The target was the DUF7736 domain-containing protein from Lactococcus lactis.

Target sequence: MTKIANNKLITKRDLAILTAYTGYMFGEFLDFHEYSEELLGHRIFTNEYKNIELTKKLHKCSKQDFLELHEKLIQEAEK

Starting antibody Fv, with each chain numbered sequentially: VH: QVQLQQSGAELSKPGASVKMSCKASGYTFTFYAMHWIKQRPGQGLEWIGYIHLRTGFTEYNQNFKDKATLTADKSSSTAYMELSSLTSEDSAVYYCARFVSKSHYWGQGTTLTVSS VL: DIQLTQSPSSLAVSAGDNVTMSCKSSQSLYDEVLGDNPLAWYQQKPGQSPKLLIYWYRPGNSGVPDRFTGSGSGTDFTLTISRVQVEDLAIYYCHQDSSNGTFGGGTKLEIK

Backbone model:
């Protein structure tokens, strides 16, 4: 069971990064929304999430955060 | 705490270009995006545009598309704005700012004076 | 593109007065899912950078007096200053922070 099962391992922000990068919801919408506005540097009206161009932008802009998260998870798994 | 430190005052001649900087500190991890704002003496605030550091994506107010060029160096957490073909209309205080929902941060401003 | 129109352009009042100023948006700023209107109010004193007063009816920073309140929804927004004090001399701007962020033209408040 992975219910934010360990704050050391997966945070609310980590789930938001996964959501922005993959397009699949991994956590709470409000956490994803907050990350997305921080990531893009401006307000996002929630009806904009229907626009595929926003989804593409979130994927592109979150890529570095996703790669860093992936590296973090690999390092934890190797312990 | 977030701090935005801008470069010092500039004195320039018409037709020249100037490049000013905005260095961010106190961010926990990464510098994502920076906004730039113009304010002429005795006048209101005018949004110039913004830049996203990771992708190089920029958006500009249409009035500034041929005037301003935004760049950034994420290794030093510094954003830059270059103004070209200066005229007296470009004399203003220029601010950098970070707008994120409930946290808005402003630099101290860079004064540009363009005189012949 | 969202345009913000502020009125009046200037006010002169006595200390202790209550004042209101208006900001009108060309498009609704209301978000049905979040139940918010992301409109900000800034105070800019002479020679200073703008300071966030109100974001979505909430104080922007600690130390903002309770006498500053925001109200409104959709397209019509109001900043109210109760019991105006001499140090409130400033220009007040409304601002929306979407991708093409825009400012209102400002309302200058003077104290007689």
């Amino acid at each position: 069971m992975t219910k934010i099962a360990n704050n050391k391992l997966i945070t609310k922000r980590d789930l938001a990064i996964l959501t922005a990068y993959t397009g699949y919801m991994f956590g709470e919408f409000l956490d994803f929304h907050e990350y997305s506005e921080e990531l893009l540097g401006h307000r996002i009206f929630t009806n904009e999430y229907k626009n595929i161009e926003l989804t593409k932008k979130l994927h592109k802009c979150s890529k570095q955060d996703f790669l860093e998260l992936h590296e973090k998870l690999i390092q934890e798994a190797e312990k | 705490q977030v701090q935005l430190q801008q470069s010092g005052a500039e004195l320039s001649k018409p037709g020249a270009s100037v490049k000013m900087s905005c260095k961010a500190s106190g961010y926990t991890f990464t510098f994502y995006a920076m906004h730039w704002i113009k304010q002429r003496p005795g006048q209101g605030l005018e949004w110039i545009g913004y830049i996203h550091l990771r992708t190089g994506f920029t958006e500009y107010n249409q009035n500034f598309k041929d005037k301003a060029t935004l760049t950034a160096d994420k290794s030093s957490s510094t954003a830059y704005m270059e103004l070209s073909s200066l005229t007296s209309e470009d004399s203003a205080v220029y601010y950098c700012a970070r707008f994120v929902s409930k946290s808005h941060y402003w630099g101290q401003g860079t004064t540009l004076t363009v005189s012949s | 593109d969202i345009q913000l129109t502020q009125s009046p352009s200037s006010l002169a009042v006595s200390a202790g007065d209550n004042v209101t100023m208006s900001c009108k948006s060309s498009q609704s700023l209301y978000d049905e899912v979040l139940g918010d209107n992301p409109l900000a109010w800034y105070q800019q004193k002479p020679g200073q950078s703008p300071k966030l007063l109100i974001y979505w009816y909430r104080p922007g920073n600690s130390g903002v007096p309770d006498r500053f309140t925001g109200s409104g929804s959709g397209t019509d927004f109001t900043l109210t200053i109760s019991r105006v004090q001499v140090e409130d001399l400033a220009i007040y701007y409304c601002h929306q922070d979407s991708s093409n962020g825009t400012f209102g033209g400002g309302t200058k408040l003077e104290i007689k």

All structures and changes in binding described here came from computation, not from measurement.

The first variant had leucine in place of heavy Phe99 and glutamate in place of light Asp31, and its predicted affinity was lower. Asp31 had formed a salt bridge with target Arg43 and hydrogen bonded to the side chain and backbone of target Thr46. Glutamate kept the charge but only grazed Thr46, suggesting that side-chain length mattered here. Leu99, like the phenylalanine, made little contact. The binder also took a different pose, which made the swaps hard to judge separately.

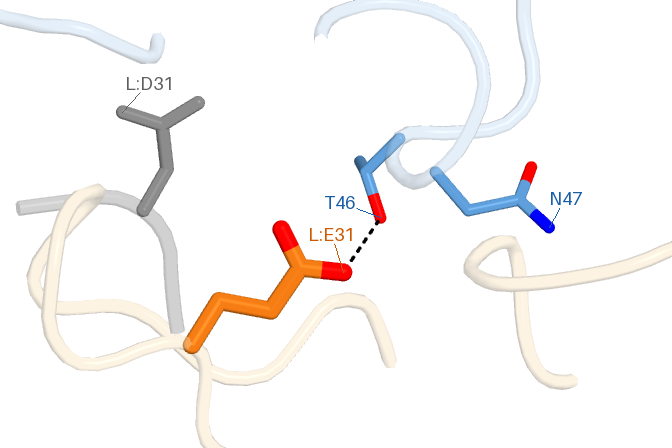
Glutamate in place of light Asp31 near target Thr46 and Asn47, with the old binder laid onto the new pose (old side chain gray, new orange, target residues blue). These views use one predicted model apiece and draw its polar contacts as dashes; the discussion ignores those that don't recur across predictions.

With lysine in place of heavy Thr30, arginine in place of heavy Phe99 and tyrosine in place of heavy His104, predicted affinity rose. Phe99, in CDR-H3, had only brushed target Gly41 and His42. Arginine lay against both and formed a salt bridge with target Glu37. Positions 30 and 104 made no lasting contact before or after, so arginine was the likeliest contributor, though it was not tested alone. This became the best design so far.

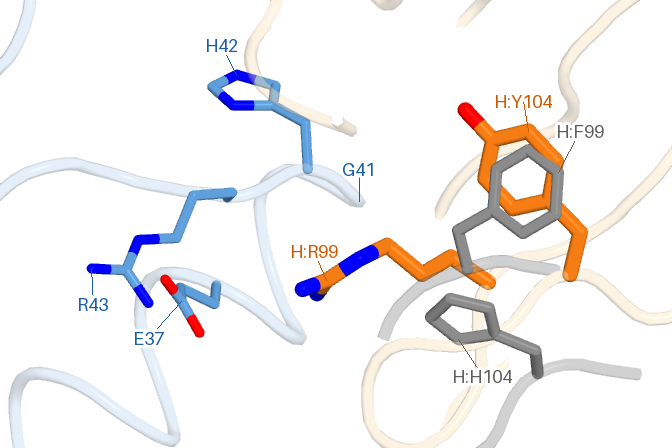
Arginine in place of heavy Phe99 and tyrosine in place of heavy His104, with target Glu37, Gly41, His42 and Arg43.

Leucine in place of heavy Phe57, together with arginine in place of light Leu34, was expected to hurt. Position 57 moved its packing from target Cys61 to Lys57. Where Leu34 had rested on target His33, arginine hydrogen bonded to it and paired with target Glu34 and Glu37. Its CDR-L1 neighbors may have paid for this, since Asp31 lost its hydrogen bonds to target Thr46 and Asp36 its salt bridge with target Arg43.

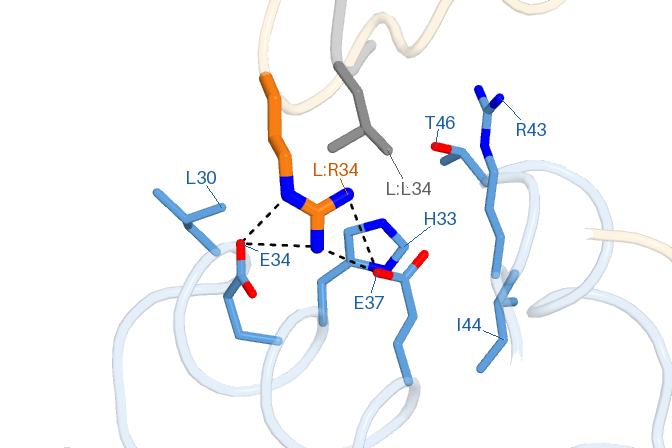
Arginine in place of light Leu34, with target His33, Glu34, Glu37 and their neighbors.

Predicted affinity also fell with isoleucine in place of light Leu29 and tyrosine in place of light Ser98. Position 29 still only skimmed target Phe45, while the tyrosine extended serine's contact with Phe45 to target Arg43 and Ile44. However, heavy Arg99 now lay close to Arg43, and repulsion between these positive charges may have offset the added packing.

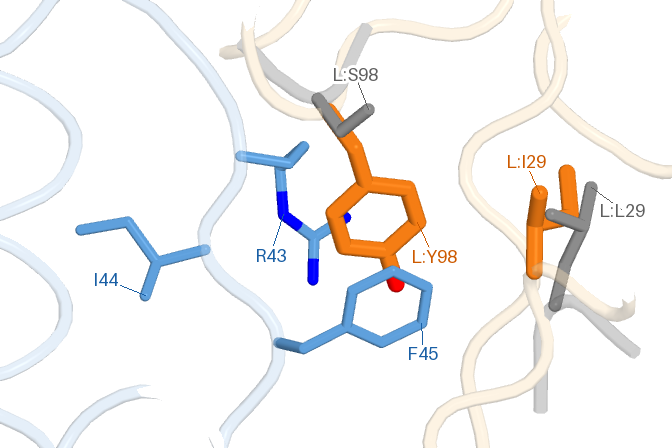
Tyrosine in place of light Ser98 and isoleucine in place of light Leu29, with target Arg43, Ile44 and Phe45.

Arginine in place of heavy Lys30 and proline in place of light Asp97 left predicted affinity about the same. Arg30 came near the like charge of target Arg13, where lysine had made no stable contact. Proline preserved the backbone hydrogen bond from position 97 to target Arg43 and added packing there, so the aspartate side chain seemed dispensable. Neither swap was kept.

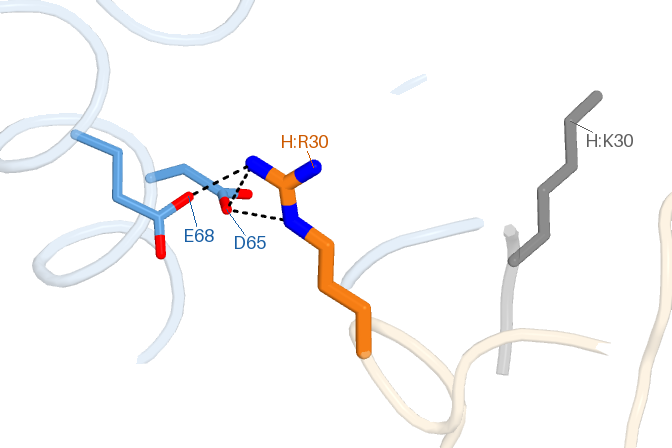
Arginine in place of heavy Lys30 near target Asp65 and Glu68, with the old binder laid onto the new pose.

A variant with tyrosine in place of light Pro38 and arginine in place of light Gly60 made little predicted difference and was set aside. Tyrosine lay against target Arg43 and Phe45 as proline had, and position 60 stayed out of contact. Arg43 lost its salt bridge with light Asp36 but gained one with light Asp97, which perhaps compensated.

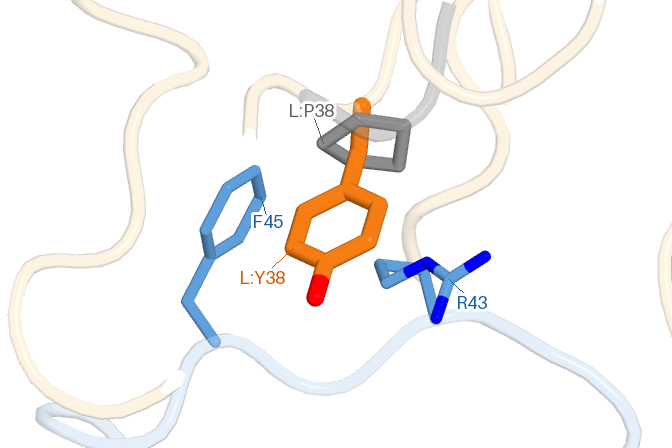
Tyrosine in place of light Pro38, with target Arg43 and Phe45.

Aspartate in place of heavy Tyr32 and glutamate in place of light Asp97 lowered predicted affinity. The tyrosine had rested on target Glu38, whereas aspartate, short and charged like that residue, found no steady partner. Glu97 touched target Arg43 but gave up the backbone hydrogen bond and formed no salt bridge. Either change could have contributed.

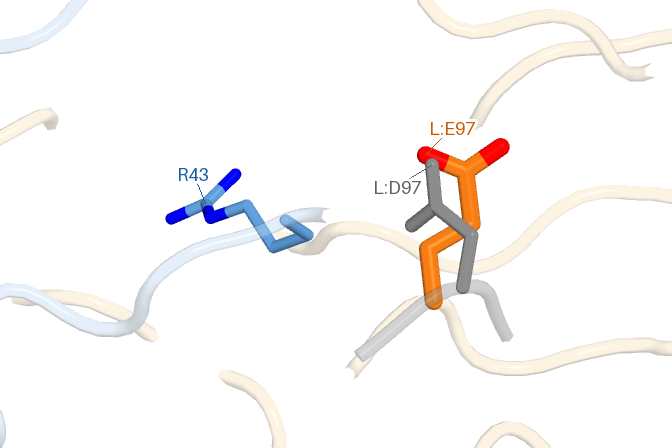
Glutamate in place of light Asp97, with target Arg43.

The next variant had leucine in place of heavy Ala33, leucine in place of heavy Tyr50 and proline in place of light Val33. Predicted affinity held level, and the swaps were dropped. Leu33 settled against target Leu40 and Gly41, where alanine had scarcely reached Gly41, but Leu50 lost tyrosine's packing on target His42. Gain and loss may have cancelled. Proline retained valine's contact with target Thr46.

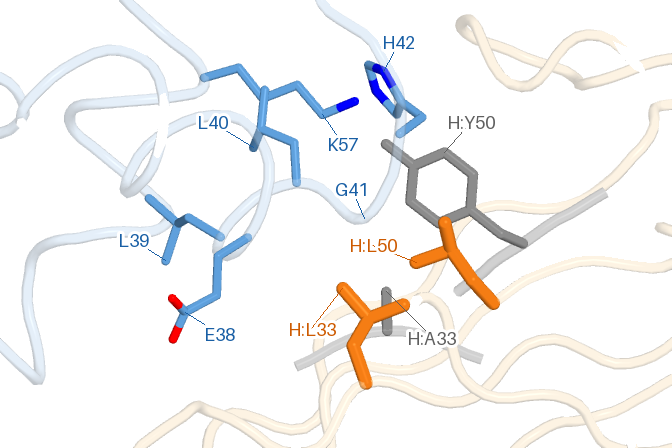
Leucines in place of heavy Tyr50 and Ala33, with target Glu38 through His42 and Lys57.

Leucine in place of heavy Tyr50, now paired with proline in place of light Ser99, again left predicted affinity essentially unchanged. Leu50 only grazed target Leu40, Gly41 and His42, and proline was as marginal a contact as serine. Light Ser98 gained a hydrogen bond to the backbone of target Arg43. Either tyrosine had contributed little or such gains covered its loss. The variant was not retained.

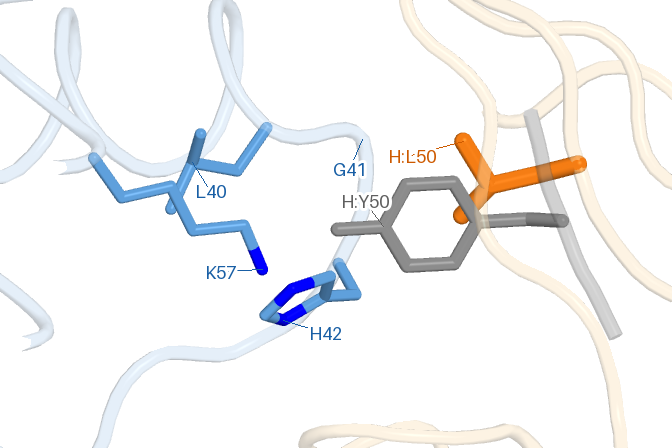
Leucine in place of heavy Tyr50, with target Leu40, Gly41, His42 and Lys57.

With aspartate in place of heavy Lys30, aspartate in place of heavy Glu59 and tyrosine in place of light Asp36, predicted affinity fell sharply. Position 30 remained out of contact, and Asp59 maintained glutamate's salt bridge with target Lys57. The clearest loss was at position 36, where uncharged tyrosine could not reproduce the salt bridge with target Arg43 and hardly met that residue.

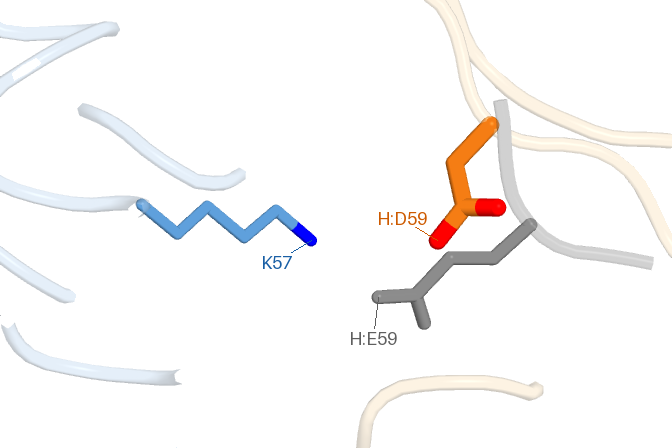
Aspartate in place of heavy Glu59, with target Lys57.

Asparagine in place of heavy Tyr32 and glutamate in place of light Leu29 were expected neither to help nor to hurt, and were left behind. Asparagine traded the ring's packing on target Glu38 for a hydrogen bond to its backbone, while Glu29 lay more fully against target Phe45 than leucine had. Position 32 thus appeared to accept a neutral amide more readily than an acid.

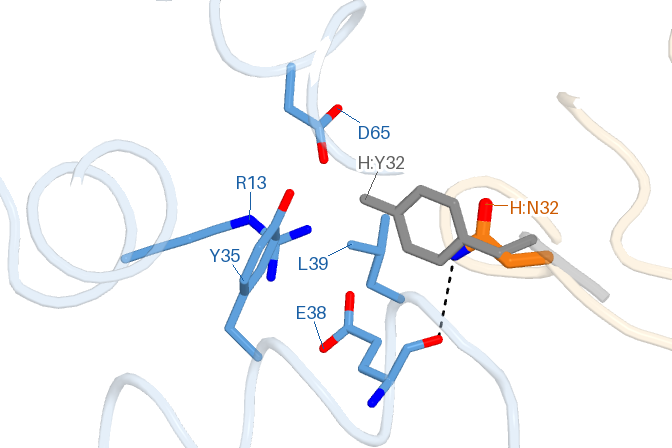
Asparagine in place of heavy Tyr32, with target Arg13, Tyr35, Glu38, Leu39 and Asp65.

For glutamine in place of heavy Phe31 and leucine in place of heavy Phe57, predicted affinity was higher. Gln31 lightly touched target Glu38, where phenylalanine had made no lasting contact. Leu57 shifted from target Cys61 to Lys57, and heavy Arg54 gained packing on target Gln64. These small changes did not clearly explain the gain, but the result suggested that light Arg34 had been the liability when Leu57 was first tried. This became the best design so far.

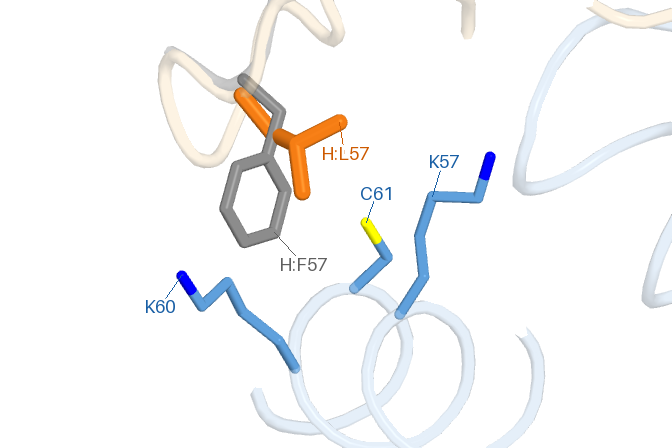
Leucine in place of heavy Phe57, with target Lys57, Lys60 and Cys61.

Glutamine in place of heavy Arg99 and glutamine in place of light Leu34 brought predicted affinity down. Gln99 lost the salt bridge with target Glu37 and the packing on target Gly41 and His42. Gln34 hydrogen bonded to target His33 and Thr46, which leucine had simply lain against, and to the backbone of target Ile44. Light Asp31, however, parted from target Arg43. The new hydrogen bonds apparently could not make up for the lost charge pairing.

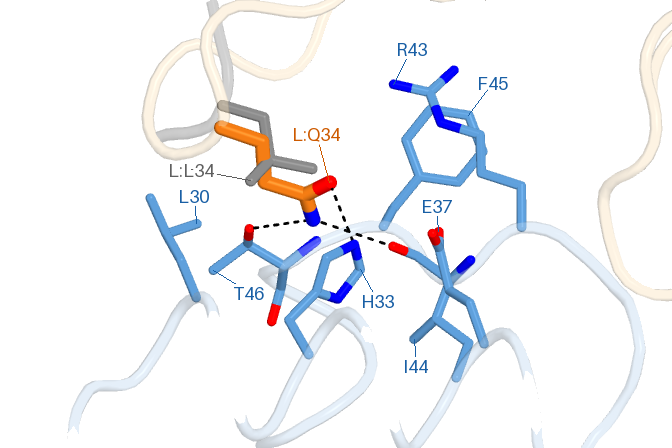
Glutamine in place of light Leu34, with target His33, Ile44, Thr46 and their neighbors.

Serine in place of heavy Ala33, aspartate in place of heavy Lys102 and valine in place of light Leu34 were expected to hurt badly. Serine was as peripheral as alanine, and Asp102 found no partner, although it removed a positive charge from beside target Arg43. Valine seemed too short for leucine's role and scarcely reached target His33 and Thr46. The pose shifted, and light Asp31 lost its salt bridge with Arg43.

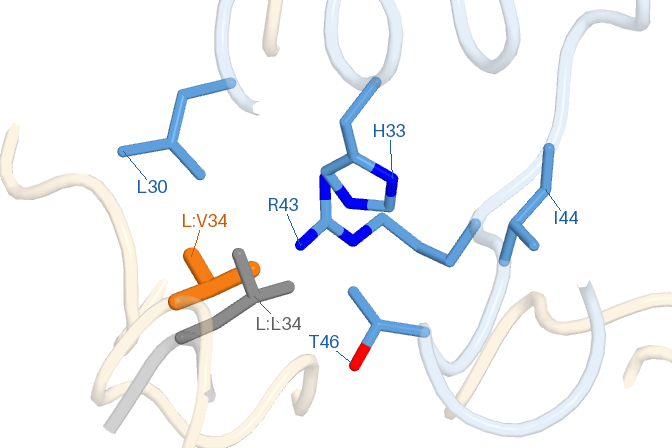
Valine in place of light Leu34, with target Leu30, His33, Arg43, Ile44 and Thr46.

Tryptophan in place of heavy Tyr50 and arginine in place of heavy Lys102 raised predicted affinity. Tyrosine had contacted target His42 and hydrogen bonded to target Lys57. The broader indole ring packed against both and against target Leu40, whose backbone accepted a hydrogen bond from it. Arg102 made no stable contact, ending lysine's close approach to target Arg43. Better filling and reduced repulsion could each have helped, despite some lost packing at heavy Thr55 and Leu57. This became the best design so far.

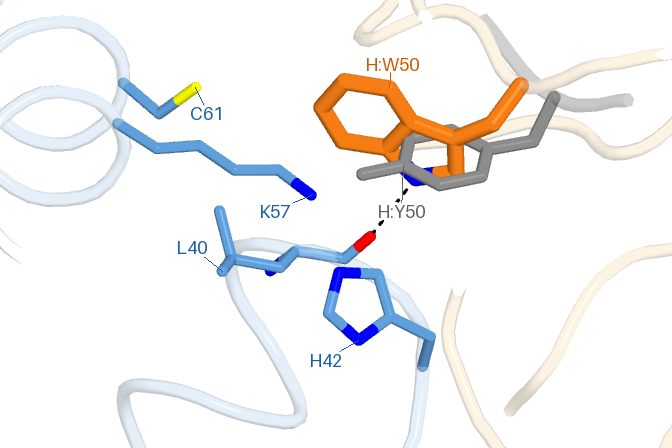
Tryptophan in place of heavy Tyr50, with target Leu40, His42, Lys57 and Cys61.

A variant carrying serine in place of heavy Ala33, tyrosine in place of light Pro38 and valine in place of light Ser99 had lower predicted affinity. Positions 33 and 99 kept their contacts. Tyr38 added hydrogen bonds to target Arg43 and the Ile44 backbone to proline's packing. Across the interface, though, heavy Trp50 came away from target His42, heavy His52 from the target Leu39 backbone and heavy Arg54 from target Glu68. These losses may have outweighed the gains, which included new salt bridges from heavy Lys30.

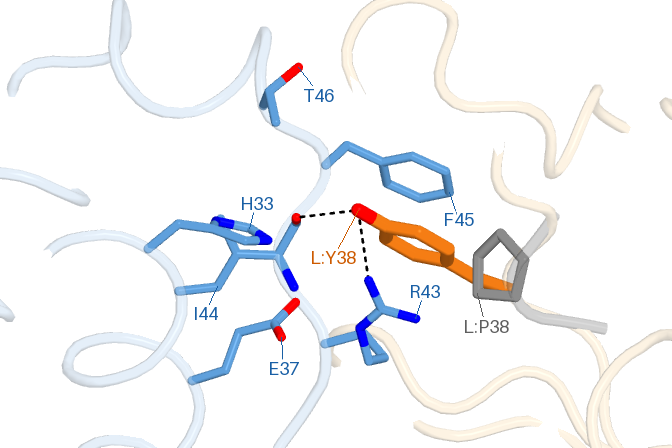
Tyrosine in place of light Pro38, with target His33, Glu37 and Arg43 through Thr46.

With tyrosine in place of each of heavy Trp50, light Pro38 and light Asn61, predicted affinity was far lower. Position 50 gave up its packing and backbone hydrogen bond at target Leu40, and position 61 remained out of contact. Tyr38 again reached target Ile44, but target Arg43 lost its salt bridge with light Asp31 and lay near heavy Arg99. The size of the fall suggested a cost beyond losing tryptophan.

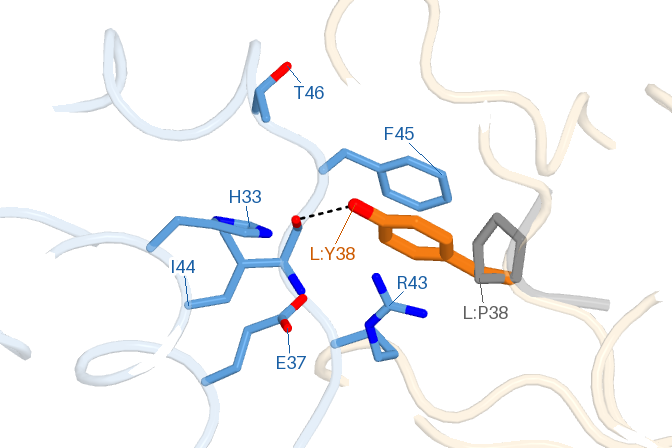
Tyrosine in place of light Pro38, with target His33, Glu37 and Arg43 through Thr46.

Alanine in place of light Asp36 and glutamate in place of light Pro38 were expected to hurt. Alanine gave up the salt bridge with target Arg43. Glu38 supplied a replacement but lacked proline's packing on target Phe45, and light Asp31 also lost its pairing with Arg43. The relocated acid seemed a poor substitute for the original arrangement.

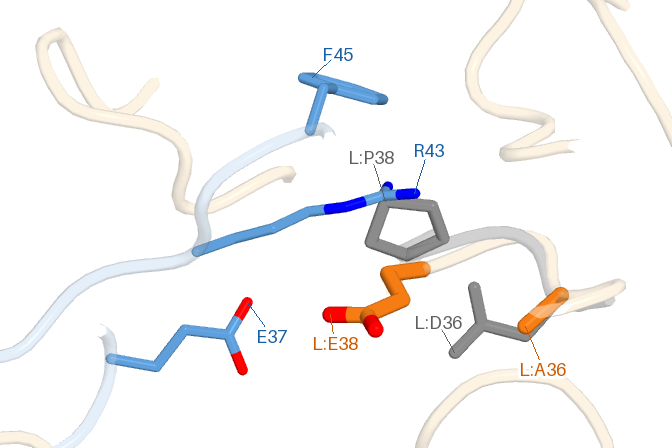
Glutamate in place of light Pro38 and alanine in place of light Asp36, with target Glu37, Arg43 and Phe45.

The best design overall was the variant that introduced heavy Trp50 and Arg102, retaining heavy Lys30, Gln31, Leu57, Arg99 and Tyr104 from earlier swaps and the original light chain. Its predicted affinity was far higher than that of the starting design, and its interface was modelled with confidence.

Final sequence: VH: QVQLQQSGAELSKPGASVKMSCKASGYTFKQYAMHWIKQRPGQGLEWIGWIHLRTGLTEYNQNFKDKATLTADKSSSTAYMELSSLTSEDSAVYYCARRVSRSYYWGQGTTLTVSS VL: DIQLTQSPSSLAVSAGDNVTMSCKSSQSLYDEVLGDNPLAWYQQKPGQSPKLLIYWYRPGNSGVPDRFTGSGSGTDFTLTISRVQVEDLAIYYCHQDSSNGTFGGGTKLEIK

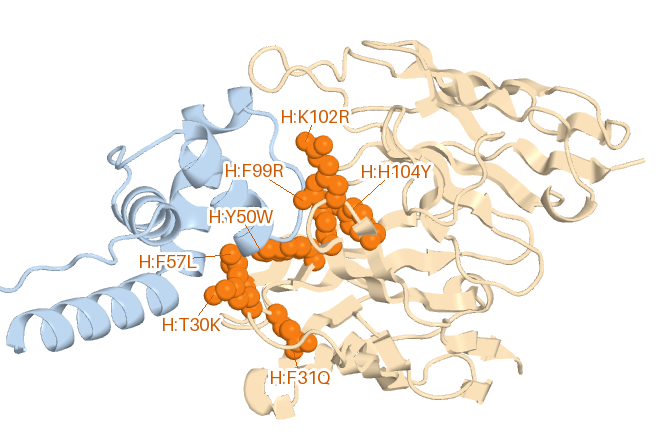
The final complex, with the target pale blue, the binder pale orange and side chains that differ from the start as orange spheres.

The predictions favored a binder that enclosed the target loop from Gly41 to Phe45 and matched the charges on the flanking helices. In the heavy chain, this meant a long positive side chain at 99 to reach target Glu37, and a large aromatic hydrogen bond donor at 50 to cover target Leu40, His42 and Lys57. Heavy His35 and His52 bonded to the target backbone, Arg54 paired with target Asp65 and Glu68, Glu59 paired with target Lys57, and Tyr32 lay on target Glu38 and Leu39. In the light chain, the predictions favored aspartates at 31 and 36 for target Arg43, leucine at 34 against target His33 and Thr46, and compact proline at 38 against Arg43 and Phase-adjacent Phe45.

Because swaps came in groups, these preferences remained inferences. The predictions argued against an acid at heavy 32, against shortening light 34 or making it polar, and against crowding Arg43 with bulky rings or positive charge. Above all, they disfavored disturbing light Asp31: every variant that lost its salt bridge with Arg43 had lower predicted affinity, whatever contacts it gained elsewhere.